Student: What are we starting from?

Tutor: A 91-residue minibinder against a HlyD-family secretion protein from Escherichia coli. The structures are models, and every statement about binding is a prediction drawn from them, not a measurement.

Student: Here is the target: MVAVELLHAISVDTRRENTRRTVSITPQVSGRIVELNIKDNQLVNAGDLLLTIDKTPFQIAELNAQAQLAKAQSDLAKANNEANRRRHLSQNFISAEELDTANLNVKAMQASVNAAQATLKQTQWQLAQTEIRAPVSGWVTNLTTRIGDYR

And the starting binder: SSFFSDDEIDDYFDDPDGIFDLFQFLLQALRRAADDDDDDDDVDEILDALRKFYRALRRRERELDDYDDDEVAVIRVLLDIAEKVISIALS

Modelled complex:
């Protein structure tokens, strides 16, 4: 069972208006909180770092995505080499079907590279979400989150 | 006992897809162990396997013929990634 505590609210008190608006701070990724940069009732500006989730599993995921991209790029290189070899063979040795198959394989490996690149971008985005920042300026309220809490 | 022996690691190096499959398995296991906060022994066992994998990659790099440029390039990328992962896990 995972215990989850969220920052409950940041109260936005803009220019002493009669209306208060509360914005709840909800992390976009799950993890153990390792750094808390705020105290209850602290004034924060939009963009200020509020807390940090442990980056380690997200760094490993991003490095794994880099490894998968490297594999996909290797497979594309092999497919290109095979297509080029078939293209340079005597036309008496290779059928149009065999060359078409090699060219289709290059396209398939390129699609795999594109998919691996997209996955890498997603892991980089998730790693960036380990730093939770204020979406608006205001005051921290109802701070129940502590270092060591999960989420 | 041991998560992987050197002989078990070396068996994966018979096939380039096996190398990537093993590395992906070890990275996912390490990520889960780091996230779960479960047991330092699990992390240490996975790190031991990663060090064995790293050594196997280094042996492969040294054994490759110069005419296998594409394979050498991939092995060197994997060596770099493995070093970073081990460094992160030790910090």
């Amino acid at each position: 069972m995972v215990a989850v505590e969220l920052l409950h609210a940041i109260s936005v008190d803009t220019r002493r208006e009669n209306t208060r608006r509360t914005v709840s701070i909800t992390p976009q990724v799950s993890g153990r909180i390792v750094e808390l940069n705020i105290k209850d009732n602290q004034l924060v500006n939009a963009g200020d770092l509020l807390l940090t989730i442990d980056k380690t599993p997200f760094q490993i995921a991003e490095l794994n995505a880099q490894a998968q991209l490297a594999k996909a790029q290797s497979d594309l290189a092999k497919a290109n080499n095979e297509a080029n070899r078939r293209r340079h063979l005597s036309q008496n040795f290779i059928s149009a079907e065999e060359l078409d198959t090699a060219n289709l394989n290059v396209k398939a490996m390129q699609a795999s590279v594109n998919a691996a690149q997209a996955t890498l971008k997603q892991t980089q985005w998730q790693l960036a979400q380990t730093e939770i920042r204020a979406p608006v300026s205001g005051w921290v309220t109802n701070l129940t989150t502590r270092i060591g809490d999960y989420r | 006992s041991s998560f992987f022996s050197d002989d078990e690691i070396d068996d994966y190096f018979d096939d380039p897809d096996g190398i990537f499959d093993l590395f992906q398995f070890l990275l996912q296991a390490l990520r889960r162990a780091a996230d779960d906060d479960d047991d330092d022994d699990d992390v240490d066992e996975i790190l031991d396997a990663l060090r064995k994998f790293y050594r196997a990659l280094r042996r492969r790099e040294r054994e490759l013929d110069d005419y296998d440029d594409d394979e050498v390039a991939v092995i060197r990328v994997l060596l770099d990634i493995a070093e970073k992962v081990i460094s992160i896990a030790l910090s």

How does it sit?

Tutor: Binder helices 2 and 4 lie along a helical stretch of the target. From helix 2, F20, F23, Q24, L27, L30 and R31 cover the target from K71 back to P57. From helix 4, V74, V77, L78, I81, K84, V85 and I88 run from target S74 to Q59. At the edges, binder D17 and D37 form salt bridges with target K71 and R32. Each mutant is compared with the parent, the best design so far.

Student: What happens with L27F and K84R?

Tutor: They are predicted to weaken binding greatly. In helix 2, L27 rests on target N64, and phenylalanine also reaches I60. But binder L30 loses I60, and R31 loses its packing on P57 and A61, so the ring may crowd its neighbors. R84 touches target L63 as lysine does.

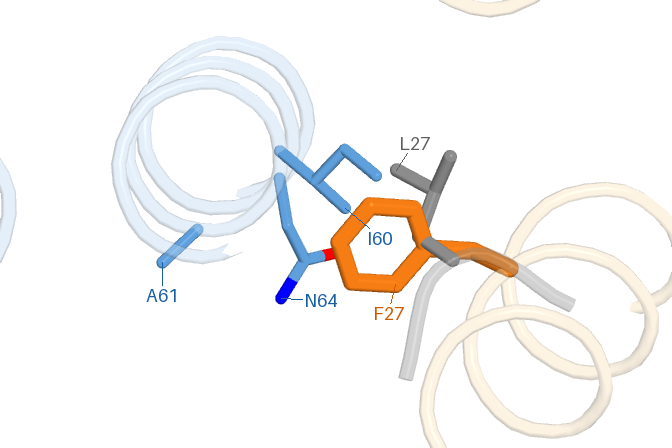
L27F beside target I60, A61 and N64, with the old side chain gray, the new one orange and target residues blue. Dashes in these pictures mark polar contacts in a single prediction; the text follows the consensus of the predictions, so the two can differ.

Student: And L27E with R31I?

Tutor: Predicted binding weakens. E27 adds contact with target I60 and a hydrogen bond to the N64 backbone, but brings charge into a largely nonpolar patch. I31 keeps target P57 and I60, while losing A61 and arginine's hydrogen bond to the P57 backbone. Either swap could be responsible.

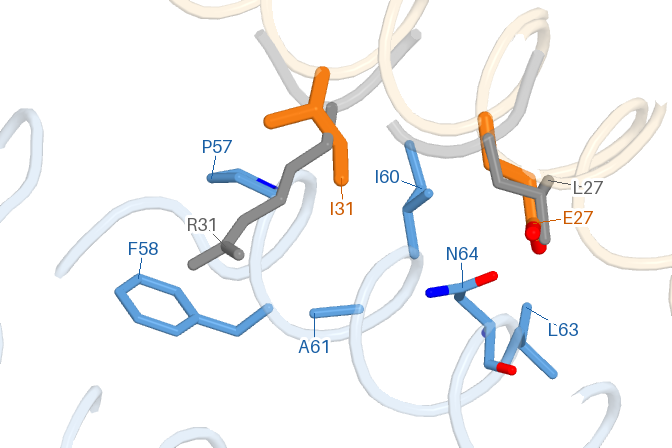
R31I and L27E near target P57, I60, A61 and N64.

Student: How about L27H with S87E?

Tutor: That pair is predicted to weaken binding sharply, and the binder has no reliable placement. S87, in helix 4, has no lasting target contact in the parent, so I suspect the polar ring replacing leucine against target N64.

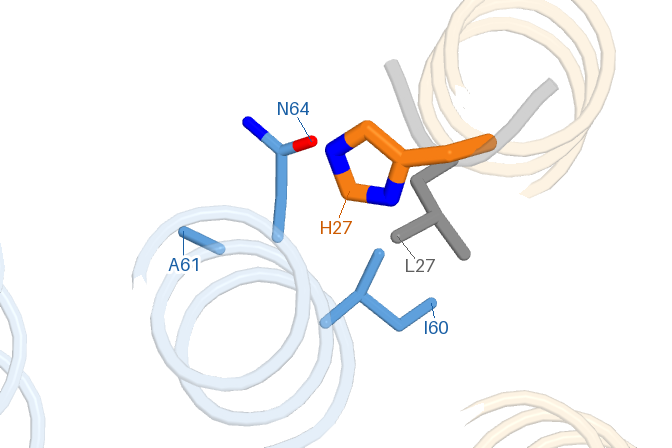
L27H with target I60, A61 and N64.

Student: What do F20L and A34E do?

Tutor: They are predicted to weaken binding substantially. Both are in helix 2. F20 lies against target K71, and leucine touches A67 and Q68 too. A34 only grazes target T56 and I60, whereas glutamate settles against T56. Meanwhile binder R31 loses I60, and D70 loses its hydrogen bond to target N81. New contacts need not mean a better fit.

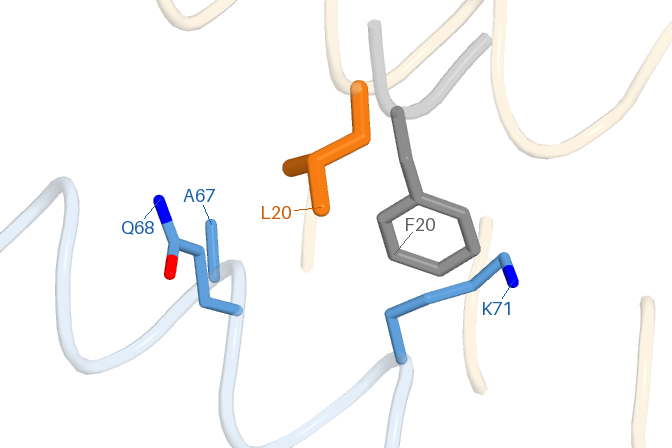
F20L with target A67, Q68 and K71.

Student: Suppose we take F20D and L27T?

Tutor: Expect much weaker binding, with no dependable model of the complex. Aspartate might seem to suit target K71, but phenylalanine can cover lysine's hydrocarbon stem. Both swaps shrink nonpolar side chains and favor helices less, which may explain the result.

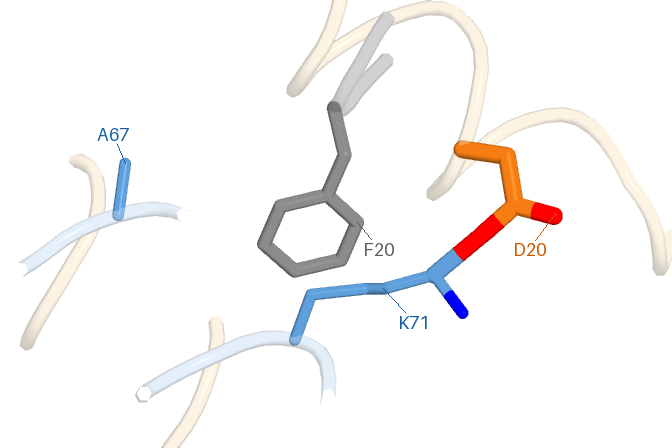
F20D with target A67 and K71.

Student: And F20V with I81M?

Tutor: Again, predicted binding weakens greatly, and the pose is uncertain. Valine has less reach toward target K71. I81 sits centrally in helix 4, against target L63, Q66 and A67, and flexible methionine may fill that space less well. Being hydrophobic seems insufficient at one or both positions.

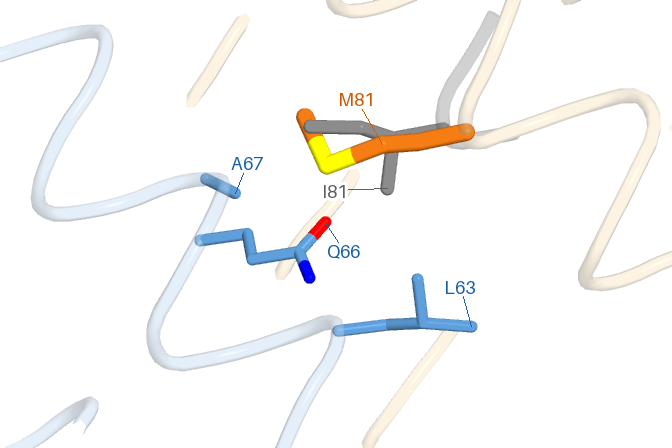
I81M with target L63, Q66 and A67.

Student: What about D17A and F20Y?

Tutor: The mutant is predicted to weaken binding. Tyrosine keeps a ring against target K71 and adds Q68, but alanine gives up the salt bridge from helix 2 to K71. That loss is a plausible cause, though the added hydroxyl could also matter.

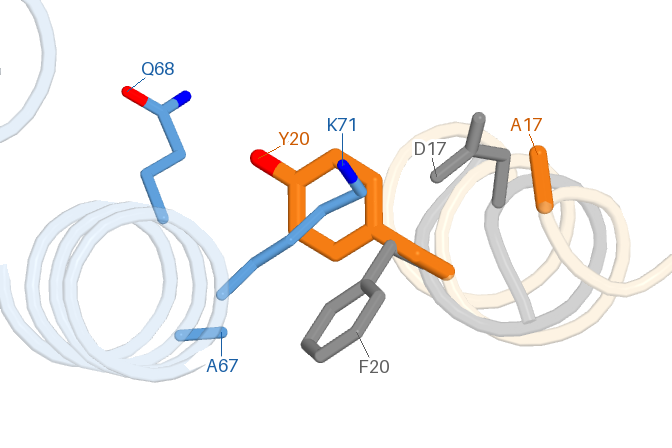
F20Y and D17A near target A67, Q68 and K71.

Student: How do D17E and L30Y fare?

Tutor: Weaker binding is the prediction. E17 keeps the salt bridge to target K71, and Y30 stays on I60. Binder V85 gains I60, but R31, D35 and V74 lose their packing on target A61, P57 and S74, respectively. The bulky tyrosine may shift how the helices sit.

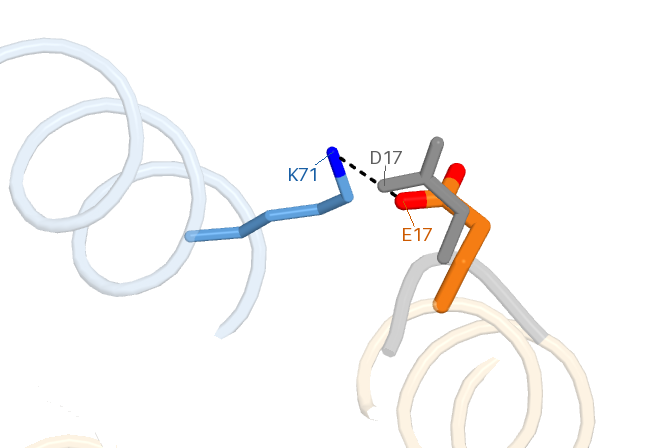
D17E with target K71.

Student: What of R31H with I88K?

Tutor: They are predicted to weaken binding severely, leaving no trustworthy pose. Histidine lacks arginine's long reach across target P57, I60 and A61. Lysine puts a charge where I88, late in helix 4, leans on target Q59. Both could loosen the same end of the interface.

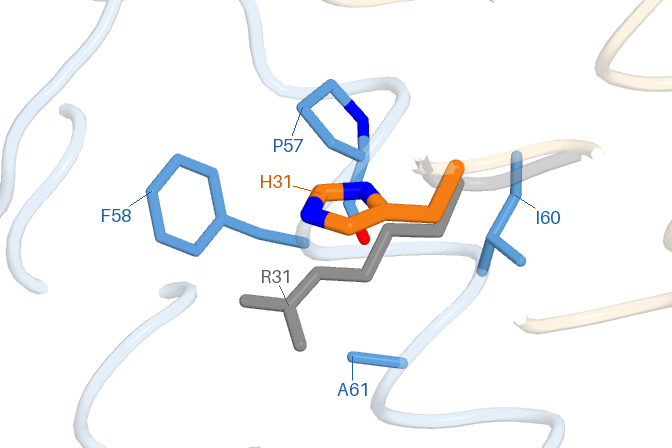
R31H, laid onto the parent's pose, with target P57, I60 and A61.

Student: And V77I with K84E?

Tutor: Predicted binding is essentially unchanged. These helix 4 positions keep their partners, with I77 on target A70 and E84 on L63. Since reversing the charge at 84 is tolerated here, that contact probably uses the side chain's stem.

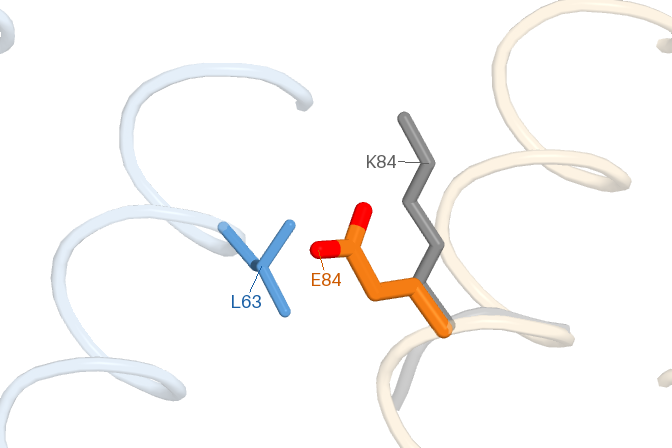
K84E with target L63.

Student: What do P16I and V77E give?

Tutor: They are predicted to strengthen binding, and this mutant becomes the parent. P16 has no lasting target contact, while isoleucine brushes target K71 and K78; removing proline may also change the start of helix 2. E77 rests on target A70, as valine does. Binder D35 and V74 lose packing contacts, but D70 now packs against target S74 and A77, and E71 against K78. That end may seat better, though neither swap can take sole credit.

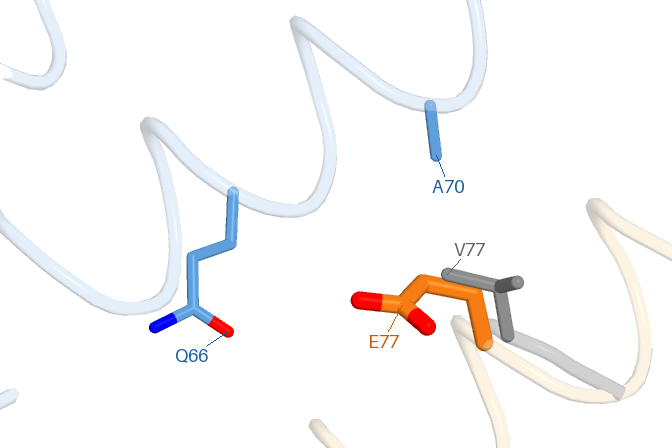
V77E with target Q66 and A70.

Student: How about A34V and E71D on that parent?

Tutor: Binding is predicted to strengthen further, so both carry forward into a new parent. Valine gives position 34 a contact with target T56 that alanine lacks here, plausibly against threonine's methyl group. In helix 4, the shorter D71 keeps the salt bridge to target K78 without packing against it, and binder D70 loses its packing on S74 and A77. The valine is an appealing explanation, but it isn't isolated.

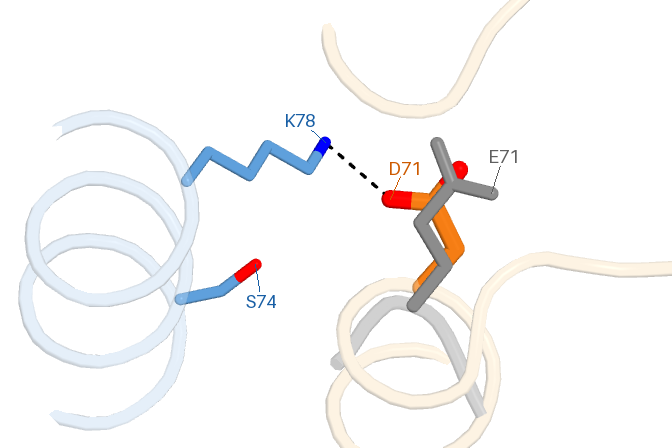
E71D with target S74 and K78.

Student: What happens with L78K and V85I?

Tutor: A large weakening of binding is predicted, with no convincing placement. In the parent, these helix 4 residues touch target A67 and L63, respectively. Isoleucine is a modest enlargement, whereas lysine brings charge to a nonpolar spot near target K71, making it the likelier cause.

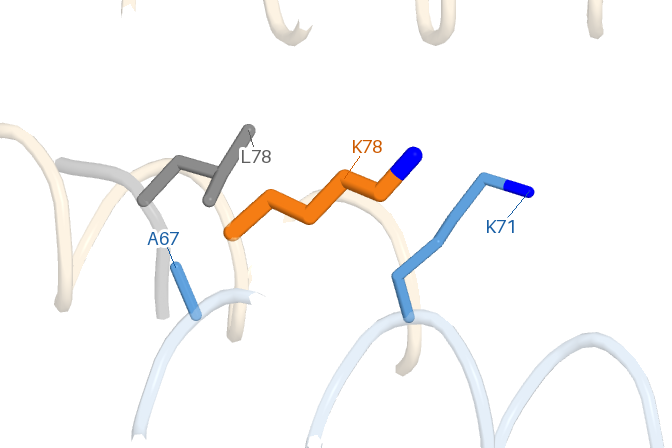
L78K, laid onto the parent's pose, with target A67 and K71.

Student: And D71E with E77P?

Tutor: Predicted binding stays about level, and we keep the parent. E71 doesn't hold the salt bridge to target K78, P77 still touches A70, and binder I16 now packs against target K71. Proline usually disturbs helices, and the contacts don't explain why it is tolerated.

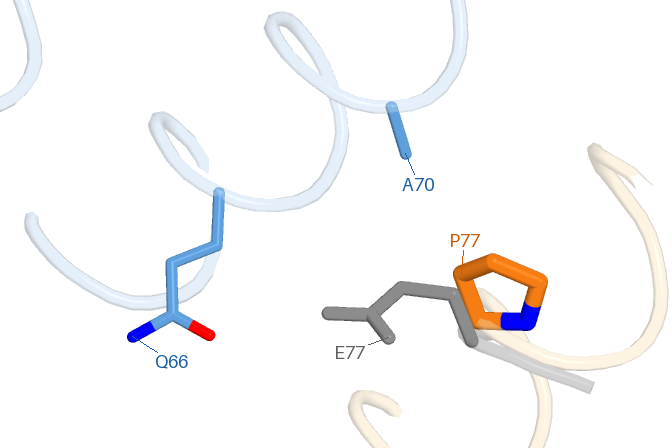
E77P with target Q66 and A70.

Student: What about R31M with L78K?

Tutor: This pair is predicted to weaken binding drastically, and no clear pose emerges. Methionine removes the charge from a side chain lying on target P57 and A61, while lysine again replaces the leucine on A67. Both L78K mutants fare badly, so this says little about methionine alone.

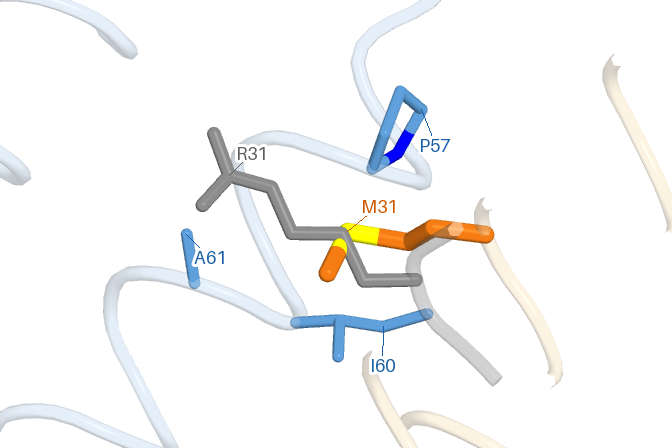
R31M, laid onto the parent's pose, with target P57, I60 and A61.

Student: And L27R with D37E?

Tutor: Predicted binding weakens markedly. R27 reaches target I60 and hydrogen-bonds to N64, but binder Q24 loses its hydrogen bond and packing with Q68. Binder D17 moves away from the like-charged target D75, evidently without compensating. Loop position 37 only skims target R32 with either acid, so I suspect arginine disturbs helix 2's fit.

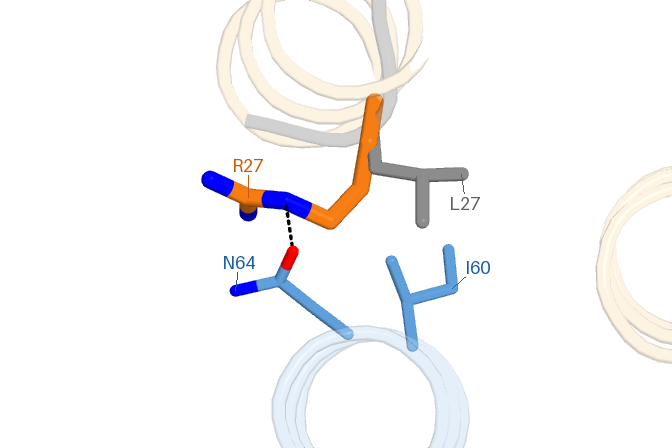
L27R with target I60 and N64.

Student: Which design comes out best overall?

Tutor: The one carrying P16I, A34V, E71D and V77E. It is predicted to bind far more strongly than the start, with a confidently modeled interface.

Its sequence is: SSFFSDDEIDDYFDDIDGIFDLFQFLLQALRRAVDDDDDDDDVDEILDALRKFYRALRRRERELDDYDDDDVAVIRELLDIAEKVISIALS

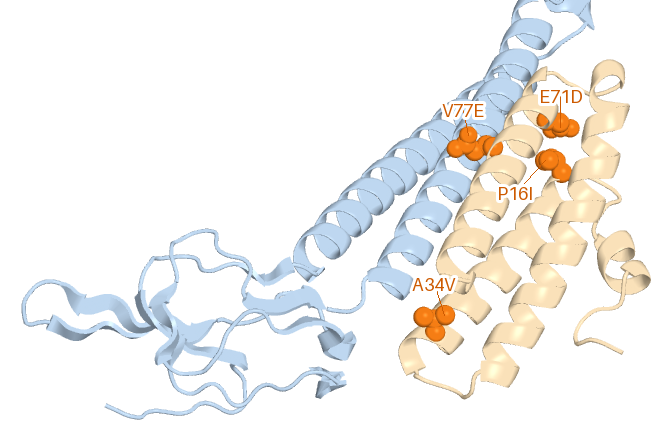
The final complex, with the target pale blue, the binder pale orange and side chains that differ from the start as orange spheres.

Student: So what does this target want from a binder?

Tutor: The predictions favor a largely nonpolar face over target I60, L63, N64 and A67, supplied by binder F23, L27, L30, L78, I81 and V85, with I88 on target Q59. They also favor F20 against target K71, Q24 hydrogen-bonding to N64 and Q68, and R31 across P57 and A61. At the edges, the best design puts a small hydrophobic residue at 34 against target T56, and acids at 17 and 71 facing target K71 and K78, though the latter salt bridge appears dispensable. Positions 77 and 84 seem permissive.

Because the swaps come in pairs, individual effects remain inferences. Still, the predictions argue against replacing F20, L27 or R31, putting lysine at 78, or trading a close fit for an extra hydrogen bond.